# Fitting an antibody to the surface of HicB

The binder covers a largely helical face of the bacterial target, pilus assembly protein HicB, along with neighbouring strands and loops. It is a hydrophobic patch bordered by charged side chains.

Target sequence: MNSKHQKTLQAVFAKPISATIEWRRIELLLIGIGCQCVEGEGSRVSFLMNCHRLDLHRPHPGKEAKRYQVKDVQSFLVLIGVKP

Starting antibody Fv: VH: QVQLQESGPGLVKPSETLSLTCTVSGGSISDFFFGWGWIRQPPGKGLEWIGSIFFLGNPRYNPSLKSRVTISVDTSKNQFSLKMNSMTAADTAVYYCARSELVEVDPEEDEFSWTFDYWGQGTLVTVSS VL: QSALTQPPSVSGAPGQRVAISCTGSSADTEAIDYVHWYQQLPRTAPKLLIYGNSNRPSGVPDRFSGSQSGTSASLVITGLQPEDEADYFCQSSGVRTGLSVFGTGTKVTVL

Predicted complex (target, then binder):
Amino acid sequence: MNSKHQKTLQAVFAKPISATIEWRRIELLLIGIGCQCVEGEGSRVSFLMNCHRLDLHRPHPGKEAKRYQVKDVQSFLVLIGVKP
Amino acid sequence: QVQLQESGPGLVKPSETLSLTCTVSGGSISDFFFGWGWIRQPPGKGLEWIGSIFFLGNPRYNPSLKSRVTISVDTSKNQFSLKMNSMTAADTAVYYCARSELVEVDPEEDEFSWTFDYWGQGTLVTVSS
Amino acid sequence: QSALTQPPSVSGAPGQRVAISCTGSSADTEAIDYVHWYQQLPRTAPKLLIYGNSNRPSGVPDRFSGSQSGTSASLVITGLQPEDEADYFCQSSGVRTGLSVFGTGTKVTVL
């Protein structure tokens, strides 16, 4: 069992919205639940679950996801039926 | 513990469609941390990955087979299925279903990879000319 | 698409060491950074033997080991035993794509 994915899922749903989640944790979580990960121009990356799409930009220069990105990830996970 | 079992016809006529089902027990096909794959093995030959299906029926296919393969999920029966169109003698093989997971393989480099950790016993499909 | 390349067969006497290579496509620099190994005993399904080059699942004897260098991975069996006679397959995957590829397979014969 992959406890790192579970910890990331719980962190994404934390209240208040976290500013300390490393981007790579979110990326691996979304890939691990089966999203297709598609690179766009520049820092743009998209995660696809069937007809559902989440568009994000990799954080730069830091490595942590910004709060608004974590909120978008949380909303996306709720939309596709993933709960902590 | 998770168990997988293939079912379907052992004989398919050339040009027709193969339809196989894998029944999962001891676990839920709806668990979003797992994928579910189909792998085949022609007699006396190696393994070929056909495709996998993930949460909400989100599939991936071997590019060389993609045009004629469909994998689907029936969560109410805890099953996933393979359909392969236009069967030929070259498609004669043992067909396996397997569970997949993205697992940590290198903590130091923070690397992960897809494995297949539980397999069904396999079912032989013969394409009769 | 393209299978990973393995020798068709290797053999050894009981107690000896055998090694099985697994190499990526010669068409590019596709590193096979992390490779998994499966043992297929006669008339049985494959079983996960080694994952991520060198990790052994519970219950796998320590005479099975693996390593990776460059574009090649290796499975080593030391202290070869009659029950090790089987087919062995390597596998790699694209993490982001979810696409997998298996090796061509190696038959290990115990003399």

Nothing here is measured in a lab: the structures are predicted, and each effect is judged from the computed interface. Numbering is sequential along each chain. Binder residues are marked heavy or light, and unmarked ones are the target's.

## Round 1

What happens to predicted binding with heavy F34D and heavy L56V is that it drops sharply. Heavy L56 rests on M49 and I80, while heavy F34 has no stable contact. The variant cannot be placed reliably, so contacts cannot say which edit is responsible. The starting design remains the running best.

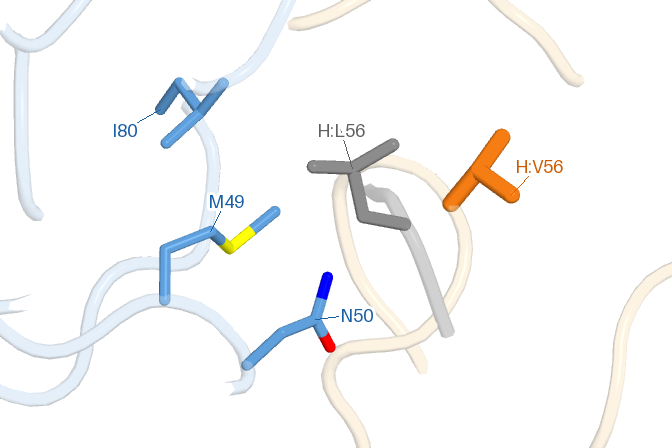
Heavy L56V near target M49, N50 and I80, with the old side chain gray, the new one orange and target residues blue. Only one of the repeated predictions is pictured each time, with dashes for its possible hydrogen bonds; the text goes by what most predictions agree on, which may be fewer bonds.

## Round 2

The heavy D110W and heavy W114Y variant's predicted engagement with the target fades badly. The edits remove salt bridges to R24 and R25 and shrink the ring covering I31 and G32. Either could matter, but no dependable pose emerges.

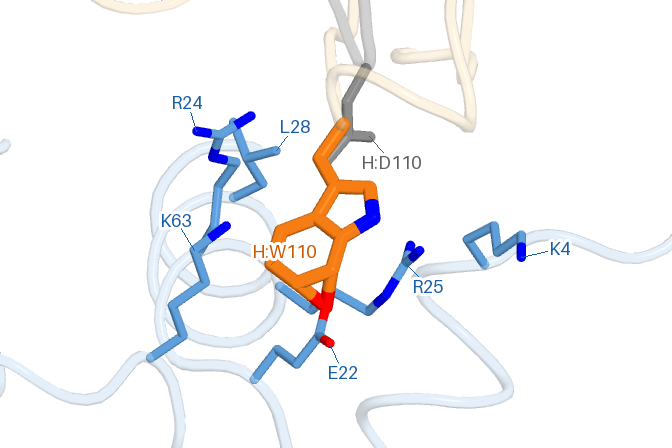
Heavy D110W with target E22, R24 and R25.

## Round 3

For predicted binding, heavy F33L with heavy L102D is very harmful. Heavy F33 lies against H5, Q6 and L29, and heavy L102 against I31 and G32. Burying a carboxylate there is probably costly, though the variant's placement is uncertain.

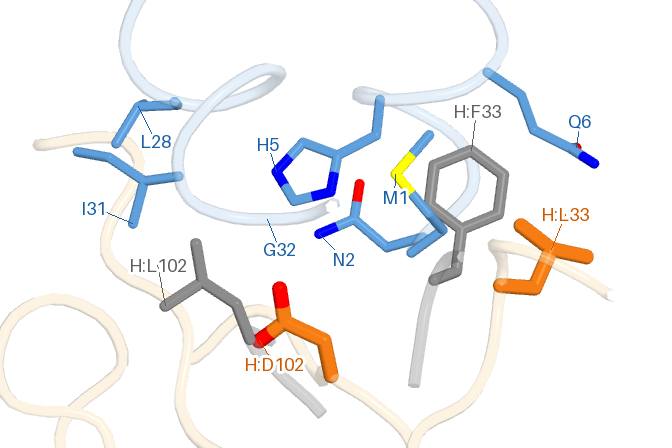
Heavy F33L and heavy L102D with target H5, Q6, I31 and G32.

## Round 4

With heavy R60K and light R96H, the binder's modelled hold loosens greatly. Heavy R60 hydrogen-bonds to the G34 and C35 backbone, which lysine only grazes. The histidine hydrogen-bonds to E27 but lacks light R96's salt bridges to E27 and E39. Both sites may need arginine's reach and multiple donors.

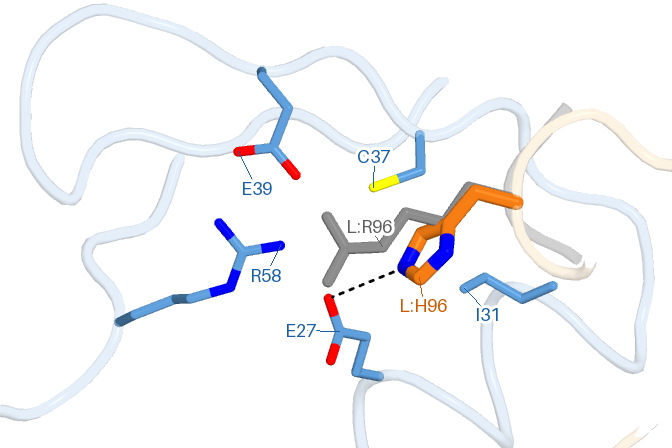
Light R96H with target E27, C37 and E39.

## Round 5

What happens to predicted binding with heavy G35S and heavy F112W is that it goes up. The indole keeps the phenylalanine's H5 and L28 contacts and reaches K4, plausibly filling the site better. Heavy position 35 makes no lasting contact either way, but nearby heavy F33 gains a backbone hydrogen bond with G32, so the serine may help indirectly. Both edits enter the running best.

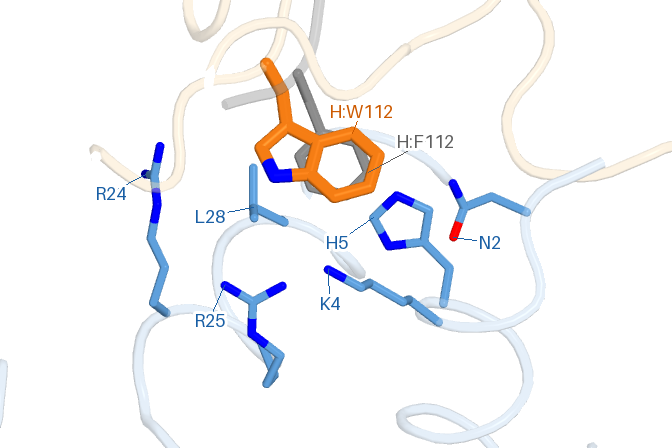
Heavy F112W with target K4, H5 and L28.

## Round 6

The heavy F34S and heavy D110S variant's engagement is expected to fade. Heavy S110 hydrogen-bonds to R24 but cannot replace the aspartate's salt bridge to R25. Heavy F33 also loses its grip on G32, perhaps because its aromatic neighbour supports the loop.

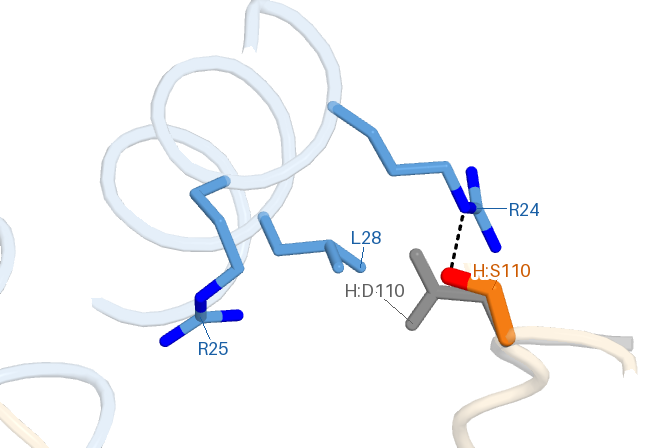
Heavy D110S with target R24, R25 and L28.

## Round 7

For predicted binding, heavy T115V with light V95L is beneficial. Light V95 only brushes I31, whereas the longer leucine settles against it, a sensible hydrophobic match. Heavy position 115 has no consistent contact before or after, though an indirect contribution is possible. Both edits are carried into the running best.

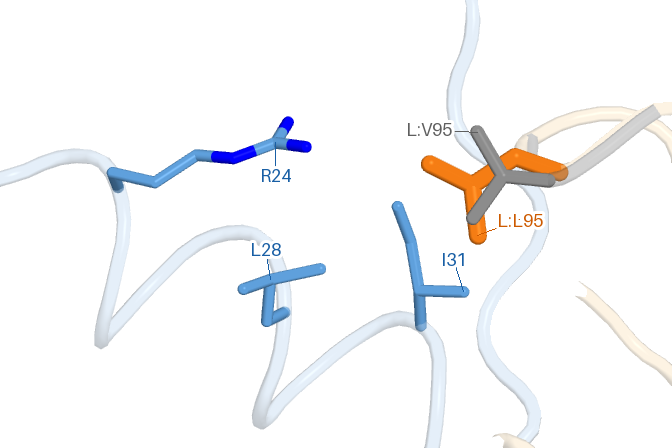
Light V95L with target R24, L28 and I31.

## Round 8

With heavy L56H and heavy N58T, the computed hold loosens markedly. Heavy N58 hydrogen-bonds to the backbone of G34, L48 and N50, while threonine bonds only to N50. The histidine keeps the leucine's M49 contact but not its backbone bond to N50. Unpicking this polar network is a likely cause.

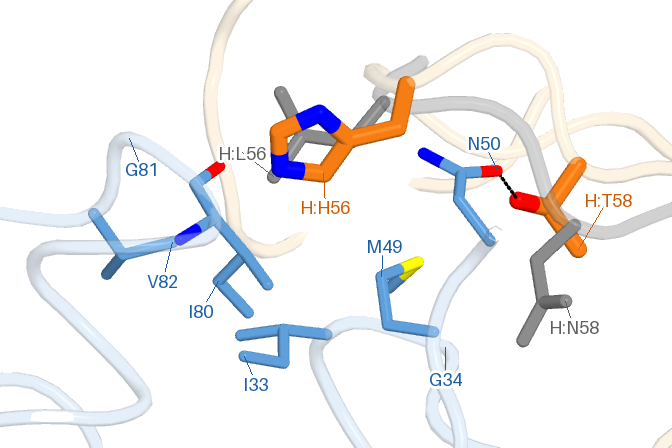
Heavy L56H and heavy N58T with target G34, M49 and N50.

## Round 9

With heavy F32W and heavy F33L, predicted binding goes down. The tryptophan leaves V82 and spreads over H5, Q6, L9 and L29, while the leucine gives up heavy F33's contacts with L28 and L29. A bigger ring next door apparently does not make up for the one removed.

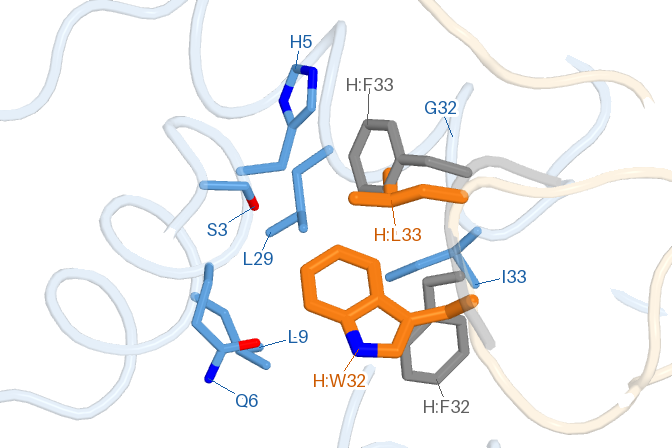
Heavy F32W and heavy F33L with target H5, L9, L29 and I33.

## Round 10

The heavy F32K and light L95M variant's modelled engagement fades. Methionine still covers I31, but lysine keeps only V82 of the phenylalanine's partners, losing I33, and heavy F33 slips off L28 and G32. A charge probably suits this greasy corner poorly.

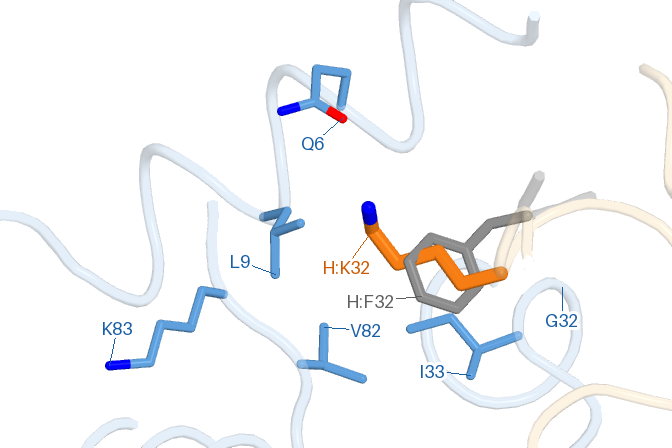
Heavy F32K with target L9, I33 and V82.

## Round 11

For computed binding, heavy G57P with heavy D110Y is severely harmful. Tyrosine leans on R24 but forfeits the R25 salt bridge. Proline replaces a glycine that skims N50 and may distort the turn, since heavy L56 and heavy N58 lose hydrogen bonds to N50 and L48 respectively.

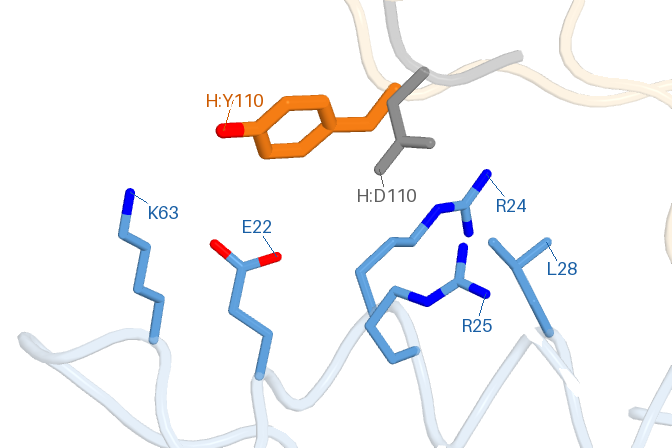
Heavy D110Y with target E22, R24 and R25.

## Round 12

With light L95Q and light R96A, the predicted hold loosens. Glutamine retains the I31 contact and adds a hydrogen bond to R24. Alanine still touches C37, but the bridges to E27 and E39 are gone, which seems to outweigh any relief of repulsion from R24 and R58.

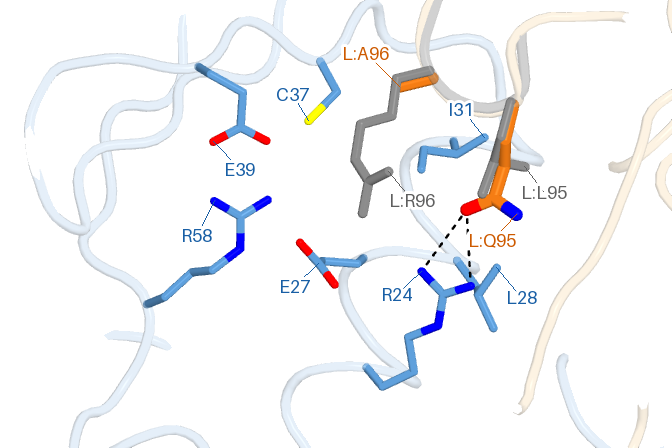
Light L95Q and light R96A with target R24, E27, I31 and E39.

## Round 13

What happens to modelled binding with heavy D31F and heavy G57K is that it falls steeply. Neither position makes more than a glancing contact before or after, so direct contacts explain little. Heavy N58 loses hydrogen bonds to L48 and N50, again suggesting that the turn needs glycine's flexibility.

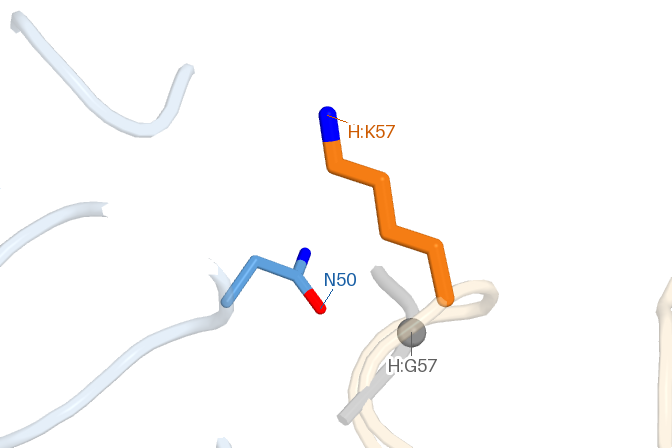
Heavy G57K with target N50.

## Round 14

The heavy L102A and heavy W112Y variant's predicted engagement fades sharply. Alanine loses the leucine's faint contacts with L28, I31 and G32, and tyrosine keeps the tryptophan's contact with L28 but not H5. The smaller pair probably leaves this helical surface underpacked.

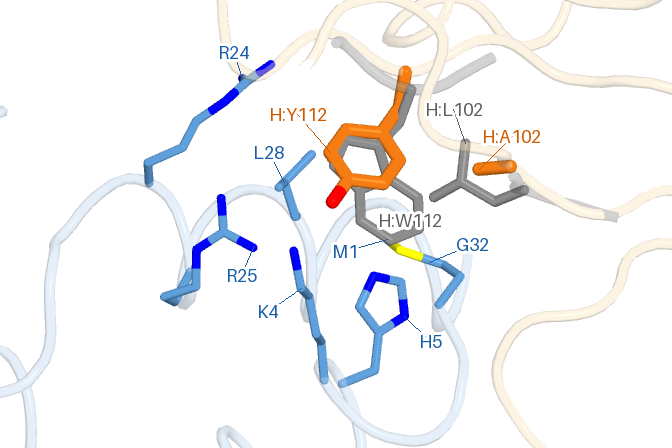
Heavy L102A and heavy W112Y with target H5, L28 and G32.

## Round 15

For predicted binding, heavy L102E with heavy E111S is very damaging. One edit puts a charge where leucine borders L28 and I31, and the other removes a salt bridge to R24. Both are plausible costs, but there is no trustworthy pose to check them against.

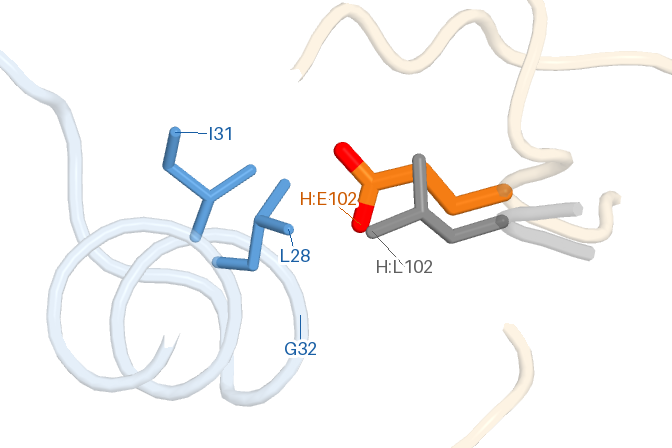
Heavy L102E laid onto the earlier design's pose, with target L28, I31 and G32.

## What HicB wants from a binder

The overall best comes from round 7 and carries heavy G35S, heavy F112W, heavy T115V and light V95L. Its interface is confidently modelled, and its predicted binding is far better than the starting design's.

Final sequence: VH: QVQLQESGPGLVKPSETLSLTCTVSGGSISDFFFSWGWIRQPPGKGLEWIGSIFFLGNPRYNPSLKSRVTISVDTSKNQFSLKMNSMTAADTAVYYCARSELVEVDPEEDEWSWVFDYWGQGTLVTVSS VL: QSALTQPPSVSGAPGQRVAISCTGSSADTEAIDYVHWYQQLPRTAPKLLIYGNSNRPSGVPDRFSGSQSGTSASLVITGLQPEDEADYFCQSSGLRTGLSVFGTGTKVTVL

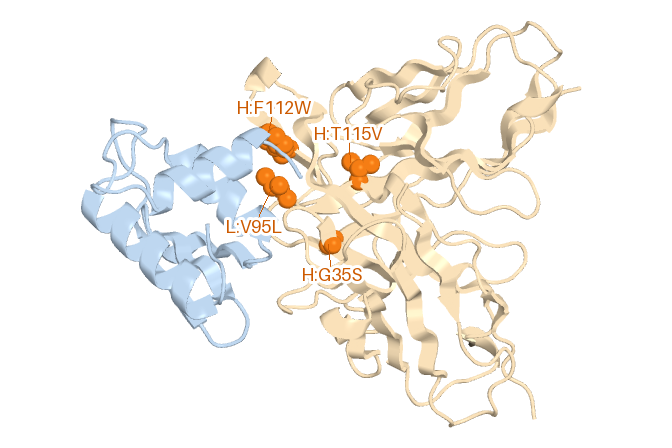
The final complex, with the target pale blue, the binder pale orange and side chains that differ from the start as orange spheres.

Because the edits come in pairs, preferences at single positions are inferences. On the hydrophobic patch, the predictions favor phenylalanines at heavy 32 and 33, tryptophan at heavy 112 over H5 and L28, and heavy W114, heavy L102 and light L95 around I31.

At the rim they favor complementary charge: heavy D110 and heavy E111 facing R25 and R24, and light R96 facing E27 and E39. Along the stretches around G34 and N50, they favor heavy L56, a flexible heavy G57, the hydrogen-bonding amide of heavy N58 and the long side chain of heavy R60. They argue against shrinking or charging the hydrophobic residues, trading salt bridges for neutral contacts, and replacing the glycine in that turn.